Researcher: The target is an integrase from Methylobacillus, possibly just one domain of it: MKSLNIQPFTAGRYLITPISHSNGNGRYTASLSIRSGQGTSTHCRIVSFAREFISREKALNHAATQGQVWLKNPQAFA

The starting binder is a nanobody: QVQLQESGGGLVQAGGSLRLSCTASGRTFSIGVMGWFRQAPGKDREFVAAIILPDGNTDNAGSVKGRFTISRDNAKNTVYLQMNSLKPEDTAVYYCAASVRGSGRTYYVFDYWGQGTQVTVSS

Here is the predicted structure of the unmutated complex.
Amino acid sequence: MKSLNIQPFTAGRYLITPISHSNGNGRYTASLSIRSGQGTSTHCRIVSFAREFISREKALNHAATQGQVWLKNPQAFA
Amino acid sequence: QVQLQESGGGLVQAGGSLRLSCTASGRTFSIGVMGWFRQAPGKDREFVAAIILPDGNTDNAGSVKGRFTISRDNAKNTVYLQMNSLKPEDTAVYYCAASVRGSGRTYYVFDYWGQGTQVTVSS
Repeated sequence: MKSLNIQPFTAGRYLITPISHSNGNGRYTASLSIRSGQGTSTHCRIVSFAREFISREKALNHAATQGQVWLKNPQAFA
Repeated sequence: QVQLQESGGGLVQAGGSLRLSCTASGRTFSIGVMGWFRQAPGKDREFVAAIILPDGNTDNAGSVKGRFTISRDNAKNTVYLQMNSLKPEDTAVYYCAASVRGSGRTYYVFDYWGQGTQVTVSS
């Protein structure tokens, strides 16, 4: 399988990880992990997007784009 | 506050079945979506299934479609993941997850998690 690397990235206290998994039918899921934490406490938020994507690259790009949107407006997924 | 408690994990042979349970407590009336994720060692958490609690609509990842079914207890804040035709590739820690936030039509937002339950599928 060809590796499409949308690397996890940091923004302030947040670690943003785009995620995609194969559905086994030639389609791909997209999710966005938003991990935050200070000192000894951490929190994990996962946003799972309902649509399917025709490629892993498209799924990861969508998740990464939504991560950037969220960083500029944390109410994006309210 | 919402607390989630999973149960039902274990060791099972390939081709077998297992049912996971997740019970929510705390401010459960505010829960709109419950679901399951799984995480194999060294991998990111993978969405498995979700159920929208008021209307009972479900969504399954394609990788488990036809084999896994999410359902709910009509009397309790409990959801189940029925896992049939299990494969070694299903081996993972399974996490119950919940959202108290808005619509699940275009996305689900999961902020609450259980501690996870190990499912191991042997050849």

How does it sit?

Modeller: Every structure and binding outcome here is computed, not measured. Numbering runs sequentially along each chain, without an antibody scheme. The binder's CDR3 loop lies along a target strand, with T106, Y108 and F110 making backbone hydrogen bonds to target A50, S48 and I46. Binder Y107, V109 and D111 rest against target side chains. From the framework, F37, R45 and W113 gather around target I46, D44 and E46 touch target I19 and H21, and G62 and S63 hydrogen-bond to target N23.

Researcher: Take R101K+Y107R+F110M in the binder. R101 sits near the like charge of target R45, Y107 packs against target V47, F49 and F77, and F110 pairs with target I46.

Modeller: That is predicted to bind worse. K101 has no steady contact and M110 keeps the backbone bond. R107 shifts to target S48 and A50, while binder T106 loses its bond to A50. Abandoning the hydrophobic patch is a plausible cost, though the substitutions aren't separated.

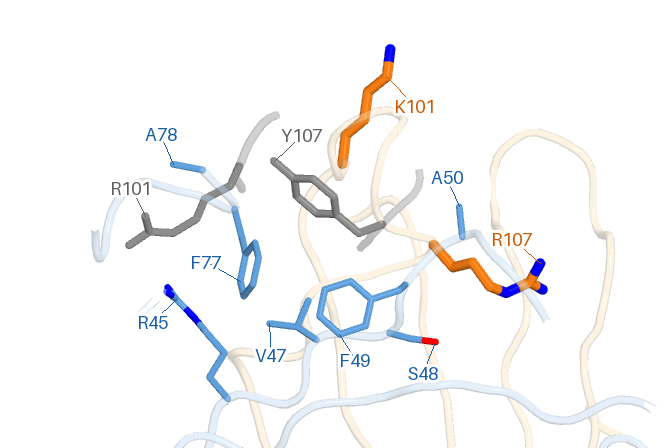
Y107R and R101K by target R45, V47, F49 and F77, with old side chains gray, new ones orange and target residues blue. Here and below, any dashes link polar atoms that lie close in one sampled model; only those that persist from model to model count as bonds in the text.

Researcher: What about D111K? The aspartate hydrogen-bonds to target H43, forms a salt bridge with target R45 and lies against both.

Modeller: It is predicted to bind far worse. The lysine only grazes R45. Reversing the charge removes the salt bridge and puts two positive groups together, which probably explains the drop.

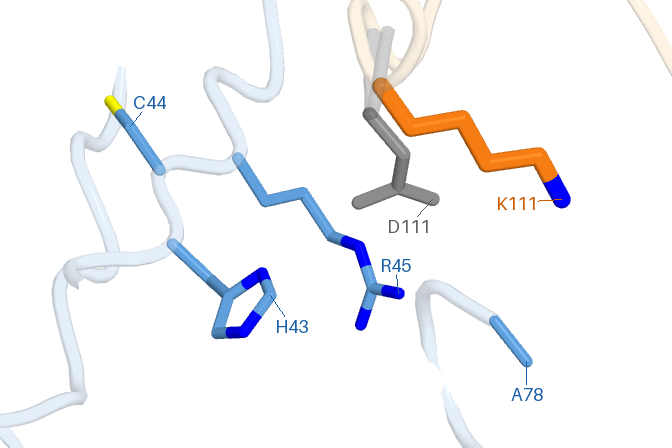
D111K with target H43, C44 and R45.

Researcher: Y108 pairs with target S48 through its backbone. How does Y108A fare?

Modeller: The variant is predicted to bind worse. The backbone bond survives, so the contacts don't explain it. Alanine's low preference for strands may contribute.

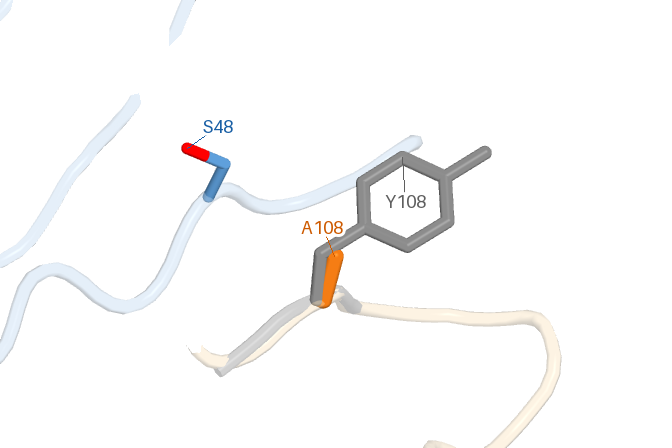
Y108A beside target S48.

Researcher: And T106Q, where the threonine's backbone bonds to target A50?

Modeller: It is predicted to bind about the same. Glutamine makes the same bond, which needs no particular side chain. The starting sequence remains the working design.

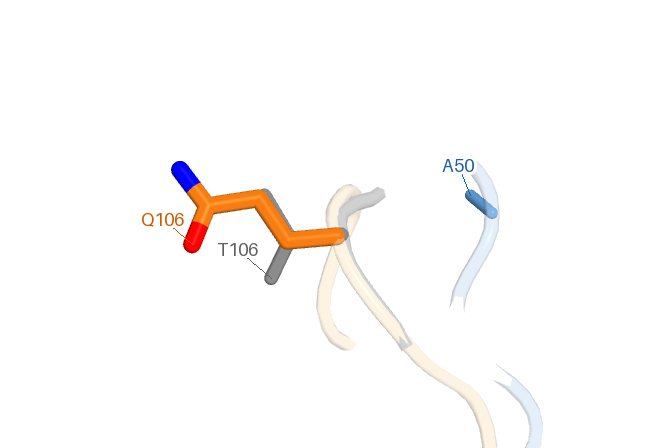
T106Q beside target A50.

Researcher: Consider T106R+Y107I+Y108I, covering the backbone partners of target A50 and S48 and the ring on target V47, F49 and F77.

Modeller: Together they are predicted to bind far worse. Both backbone bonds persist, and I107 touches F49 and F77 but no longer V47. Isoleucine may cover the patch less fully, though the other substitutions could contribute.

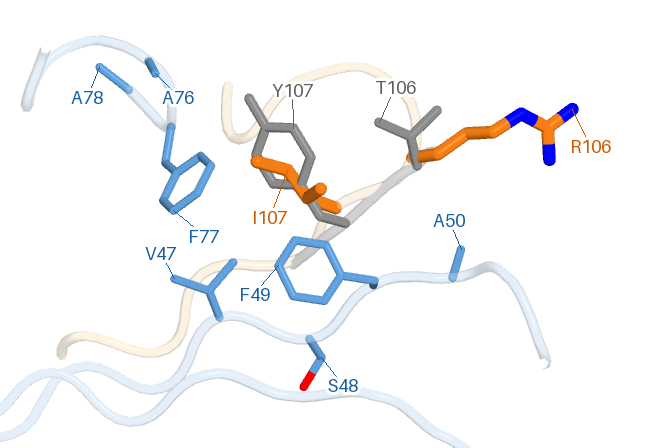
Y107I and T106R near target V47, F49, A50 and F77.

Researcher: What happens with R105S+Y107S+D111S? R105 just brushes target A50, Y107 covers the hydrophobic patch and D111 holds target H43 and R45.

Modeller: This one is predicted to bind far worse, with no reliable placement on the target. Serine offers neither a broad nonpolar surface nor a charge, so the patch contact and salt bridge are probably both forfeited.

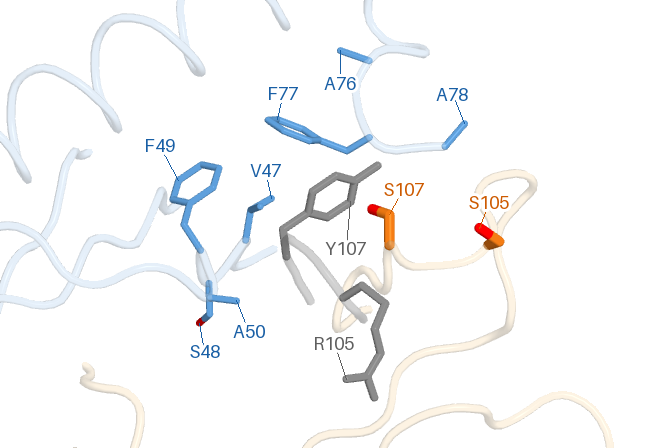
Y107S and R105S laid onto the earlier design's pose, near target V47, F49, A50 and F77.

Researcher: T106I+Y107W+Y108F again changes the patch residue and its neighbours, which pair with target A50 and S48. What follows?

Modeller: The combination is predicted to bind far worse. Yet the backbone bonds remain, and W107 touches target V47, F49 and F77 while adding a hydrogen bond to the F77 backbone. The contacts don't account for this loss.

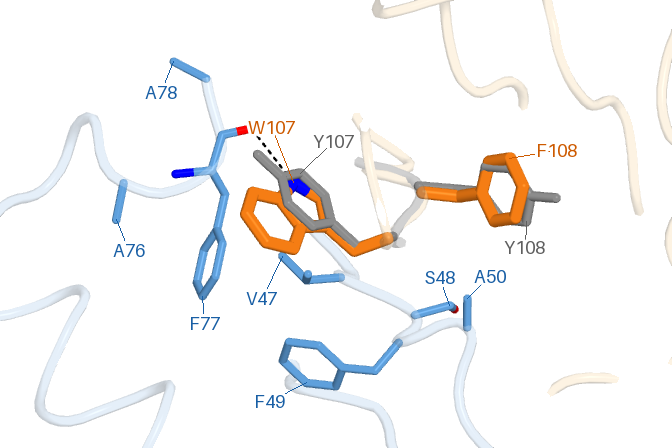
Y107W and Y108F with target V47, S48, F49 and F77.

Researcher: And T106L+F110W+D111T? The old residues pair with target A50 and I46 and form the salt bridge to target R45.

Modeller: That trio is predicted to bind far worse, and no convincing pose emerges. Threonine cannot form a salt bridge, and tryptophan may be too bulky, but this trial can't divide the blame.

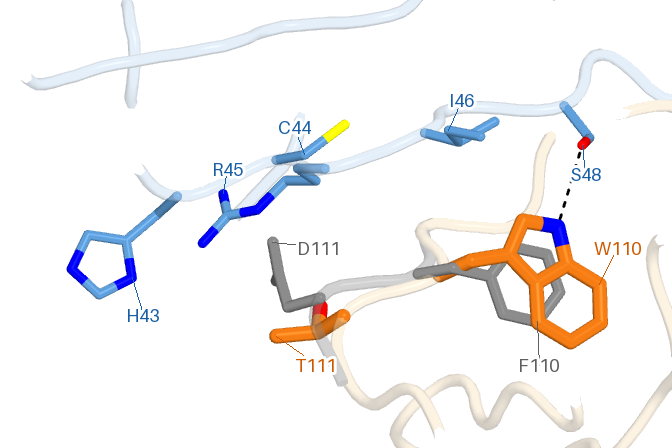
F110W and D111T near target H43, R45 and I46.

Researcher: How about T106L alone, at the backbone contact with target A50?

Modeller: Alone, it is predicted to bind much as the working design does. The bond stays, although binder V109 loses touch with target V47. That points to positions 110 and 111, separately or together, for the previous result.

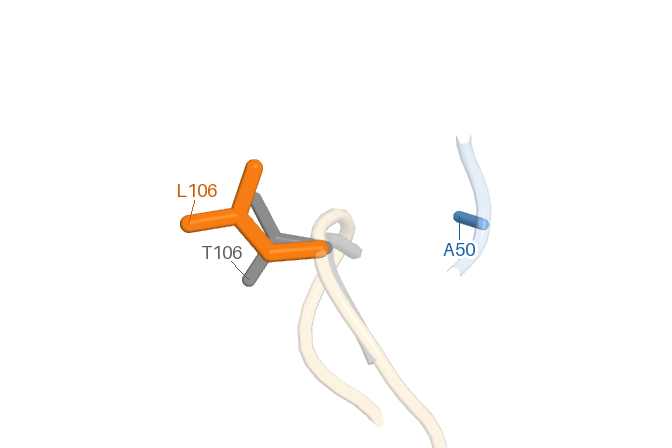
T106L beside target A50.

Researcher: Take R101V+R105L+V109L. R101 is near target R45, R105 skims target A50, and V109 nestles against target R45 and V47.

Modeller: The set is predicted to bind worse. V101 only grazes target A78, L105 has no steady partner, and L109 keeps R45 but trades V47 for target F77. Any relief of charge repulsion is apparently outweighed, perhaps by leucine's different shape.

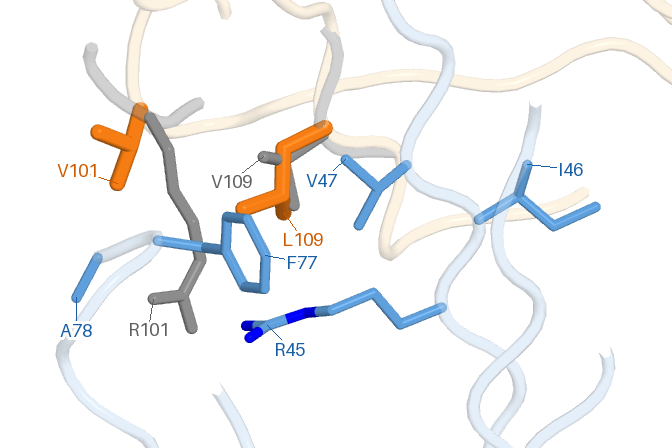
V109L and R101V with target R45, V47, F77 and A78.

Researcher: What does V109N do to the valine's hold on target R45 and V47?

Modeller: With asparagine, the nanobody is predicted to bind far worse and has no dependable pose. A polar amide probably suits this nonpolar spot poorly, and asparagine also favors strands less than valine does.

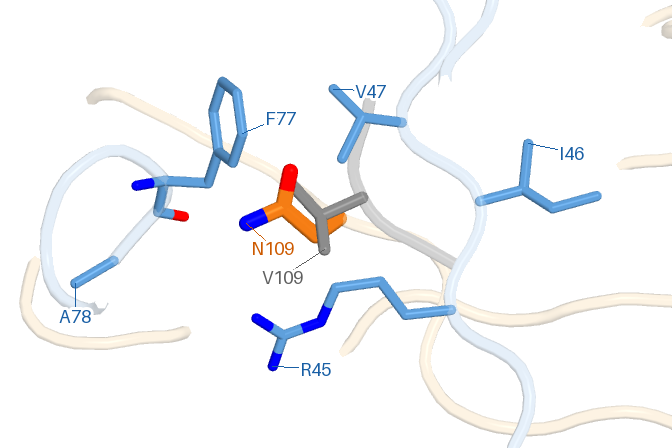
V109N laid onto the earlier design's pose, near target R45, V47 and F77.

Researcher: And Y108T, at the backbone partner of target S48?

Modeller: It is predicted to bind better and becomes the working design. The bond to S48 is unchanged, so the contacts give no clear cause. Threonine favors strands more than alanine does, which might help, though tyrosine suits strands too.

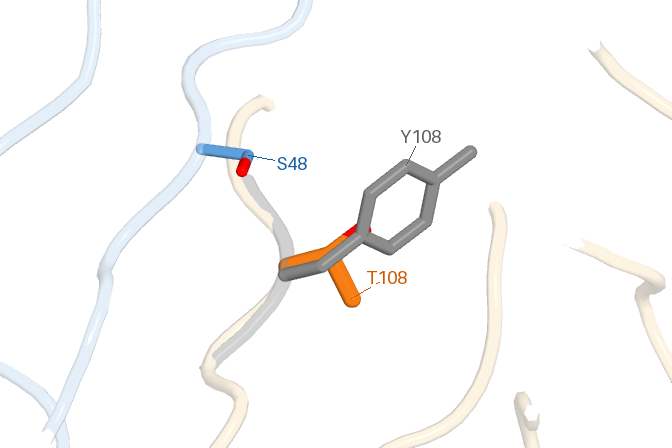
Y108T beside target S48.

Researcher: On that background, what about L53R? This CDR2 leucine has no steady target contact.

Modeller: The variant is predicted to bind about equally well. Arginine finds no steady partner either, presumably because the position lies away from the interface. It isn't carried forward.

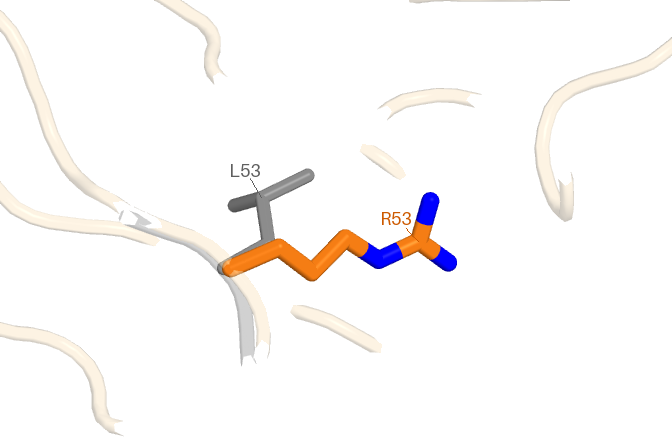
L53R, with no target residue close enough to be drawn.

Researcher: Consider R105V+F110E+D111R. R105 brushes target A50, F110 pairs with target I46, and D111 engages target H43 and R45.

Modeller: These are predicted to bind far worse, leaving the pose uncertain. Arginine would face the target's R45, echoing the charge reversal in D111K, and glutamate removes an aromatic ring. Either could be costly.

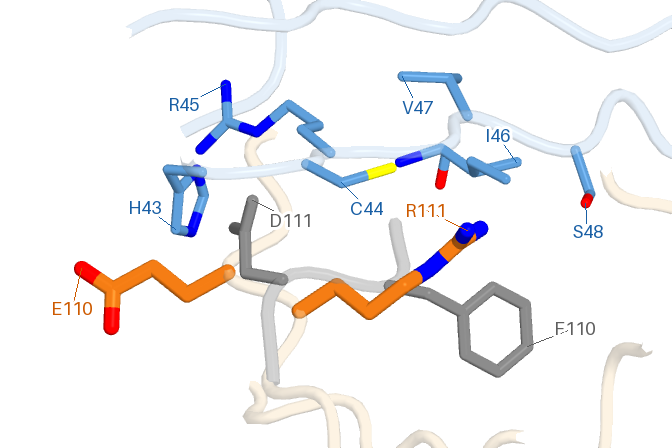
D111R and F110E laid onto the earlier design's pose, near target H43, R45 and I46.

Researcher: What of R105P+Y107W+V109N? R105 skims target A50 and V109 touches target R45 and V47. Y107 covers its patch and, in this working design, also bonds to the backbone of target A76.

Modeller: The result is predicted to bind far worse, without a trustworthy pose. V109N did that alone earlier, so it may suffice here, and we learn little about the proline or tryptophan.

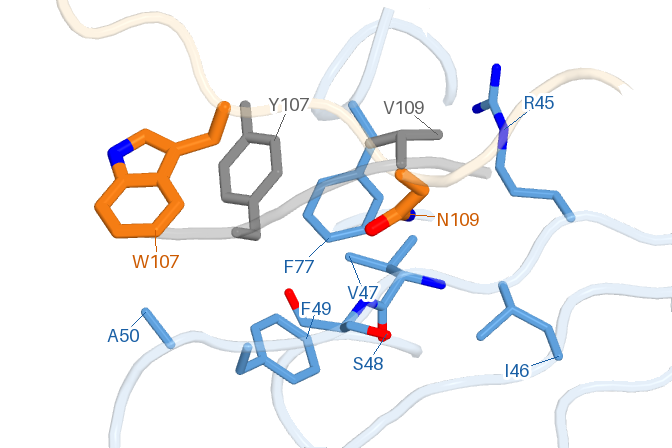
Y107W and V109N laid onto the earlier design's pose, near target R45, V47, F49 and F77.

Researcher: And V100T+T106E+T108K? V100 has no steady contact, while the threonines pair with target A50 and S48.

Modeller: This combination is predicted to bind better, and all three substitutions enter the working design. T100 has no steady contact, and E106 and K108 retain the backbone bonds. In the framework, D44 gains a backbone hydrogen bond to target H21, and S63 regains its starting bond to target N23. Glutamate and lysine two apart on a strand point the same way and might steady each other, but no substitution can be credited individually.

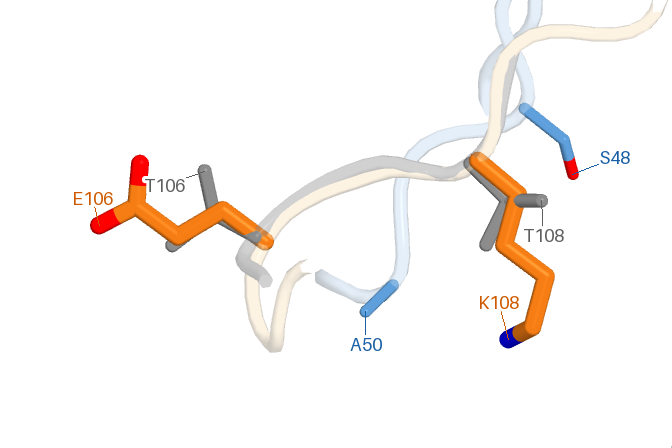
T106E and T108K beside target S48 and A50.

Researcher: How does R105I+Y107W+V109Q compare? R105 grazes target A50, Y107 lies on the patch, and V109 now touches target F77 as well as R45 and V47.

Modeller: It is predicted to bind far worse, with no settled placement. A polar amide at 109 is again a likely culprit, although every variant containing W107 has also fared badly.

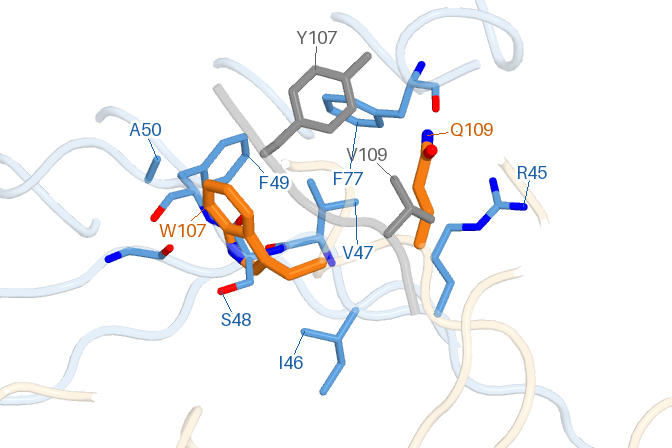
Y107W and V109Q laid onto the earlier design's pose, near target R45, V47, F49 and F77.

Researcher: Take R101E+R105N+Y107N. R101 neighbours target R45, R105 brushes target A50, and Y107 covers target V47, F49 and F77.

Modeller: That design is predicted to bind far worse and yields no credible pose. Glutamate could in principle attract R45, but any benefit is hidden, possibly because small, polar asparagine cannot cover the patch.

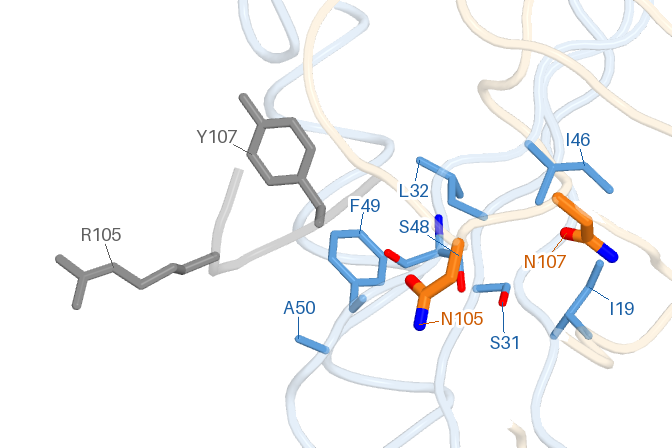
Y107N and R105N laid onto the earlier design's pose, near target S48, F49 and A50.

Researcher: What about F110L, where the phenylalanine's backbone pairs with target I46?

Modeller: With leucine it is predicted to bind far worse, and its position on the target becomes unclear. A backbone bond alone doesn't explain that. The ring may support the loop's shape, which would fit the losses in combinations containing methionine, tryptophan or glutamate here.

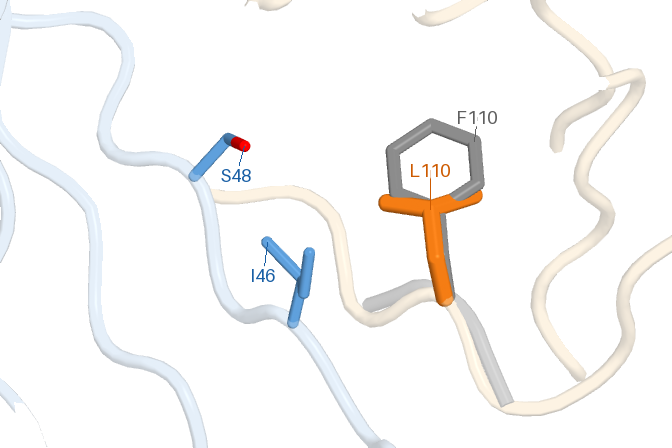
F110L near target I46 and S48.

Researcher: Which design comes out best overall?

Modeller: The one carrying V100T+T106E+Y108K relative to the start, reached by way of Y108T. It is predicted to bind far better than the starting nanobody, with a confidently modelled interface: QVQLQESGGGLVQAGGSLRLSCTASGRTFSIGVMGWFRQAPGKDREFVAAIILPDGNTDNAGSVKGRFTISRDNAKNTVYLQMNSLKPEDTAVYYCAASTRGSGREYKVFDYWGQGTQVTVSS

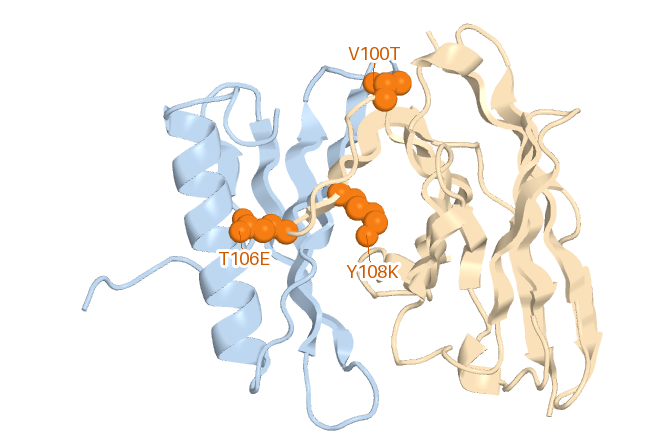
The whole final complex, with the target pale blue, the binder pale orange and side chains that differ from the start as orange spheres.

Researcher: So what does this target want from a binder?

Modeller: The predictions favor a CDR3 that pairs its backbone with target I46, S48 and A50, while the framework surrounds I46 and reaches target H21 and N23. On the binder, they favor aspartate at 111 facing target H43 and R45, compact nonpolar valine at 109 against target R45 and V47, and phenylalanine at 110. Tyrosine at 107 appears to suit target V47, F49 and F77, though it was only replaced alongside other residues.

There is more freedom at binder 106, which accepts glutamine or leucine, and at 108, where threonine is favored over tyrosine. Lysine at 108 does well together with E106 and T100. The predictions argue against a positive charge at 111, polar amides at 109, leucine at 110, alanine at 108 and, less certainly, small or polar residues at 107.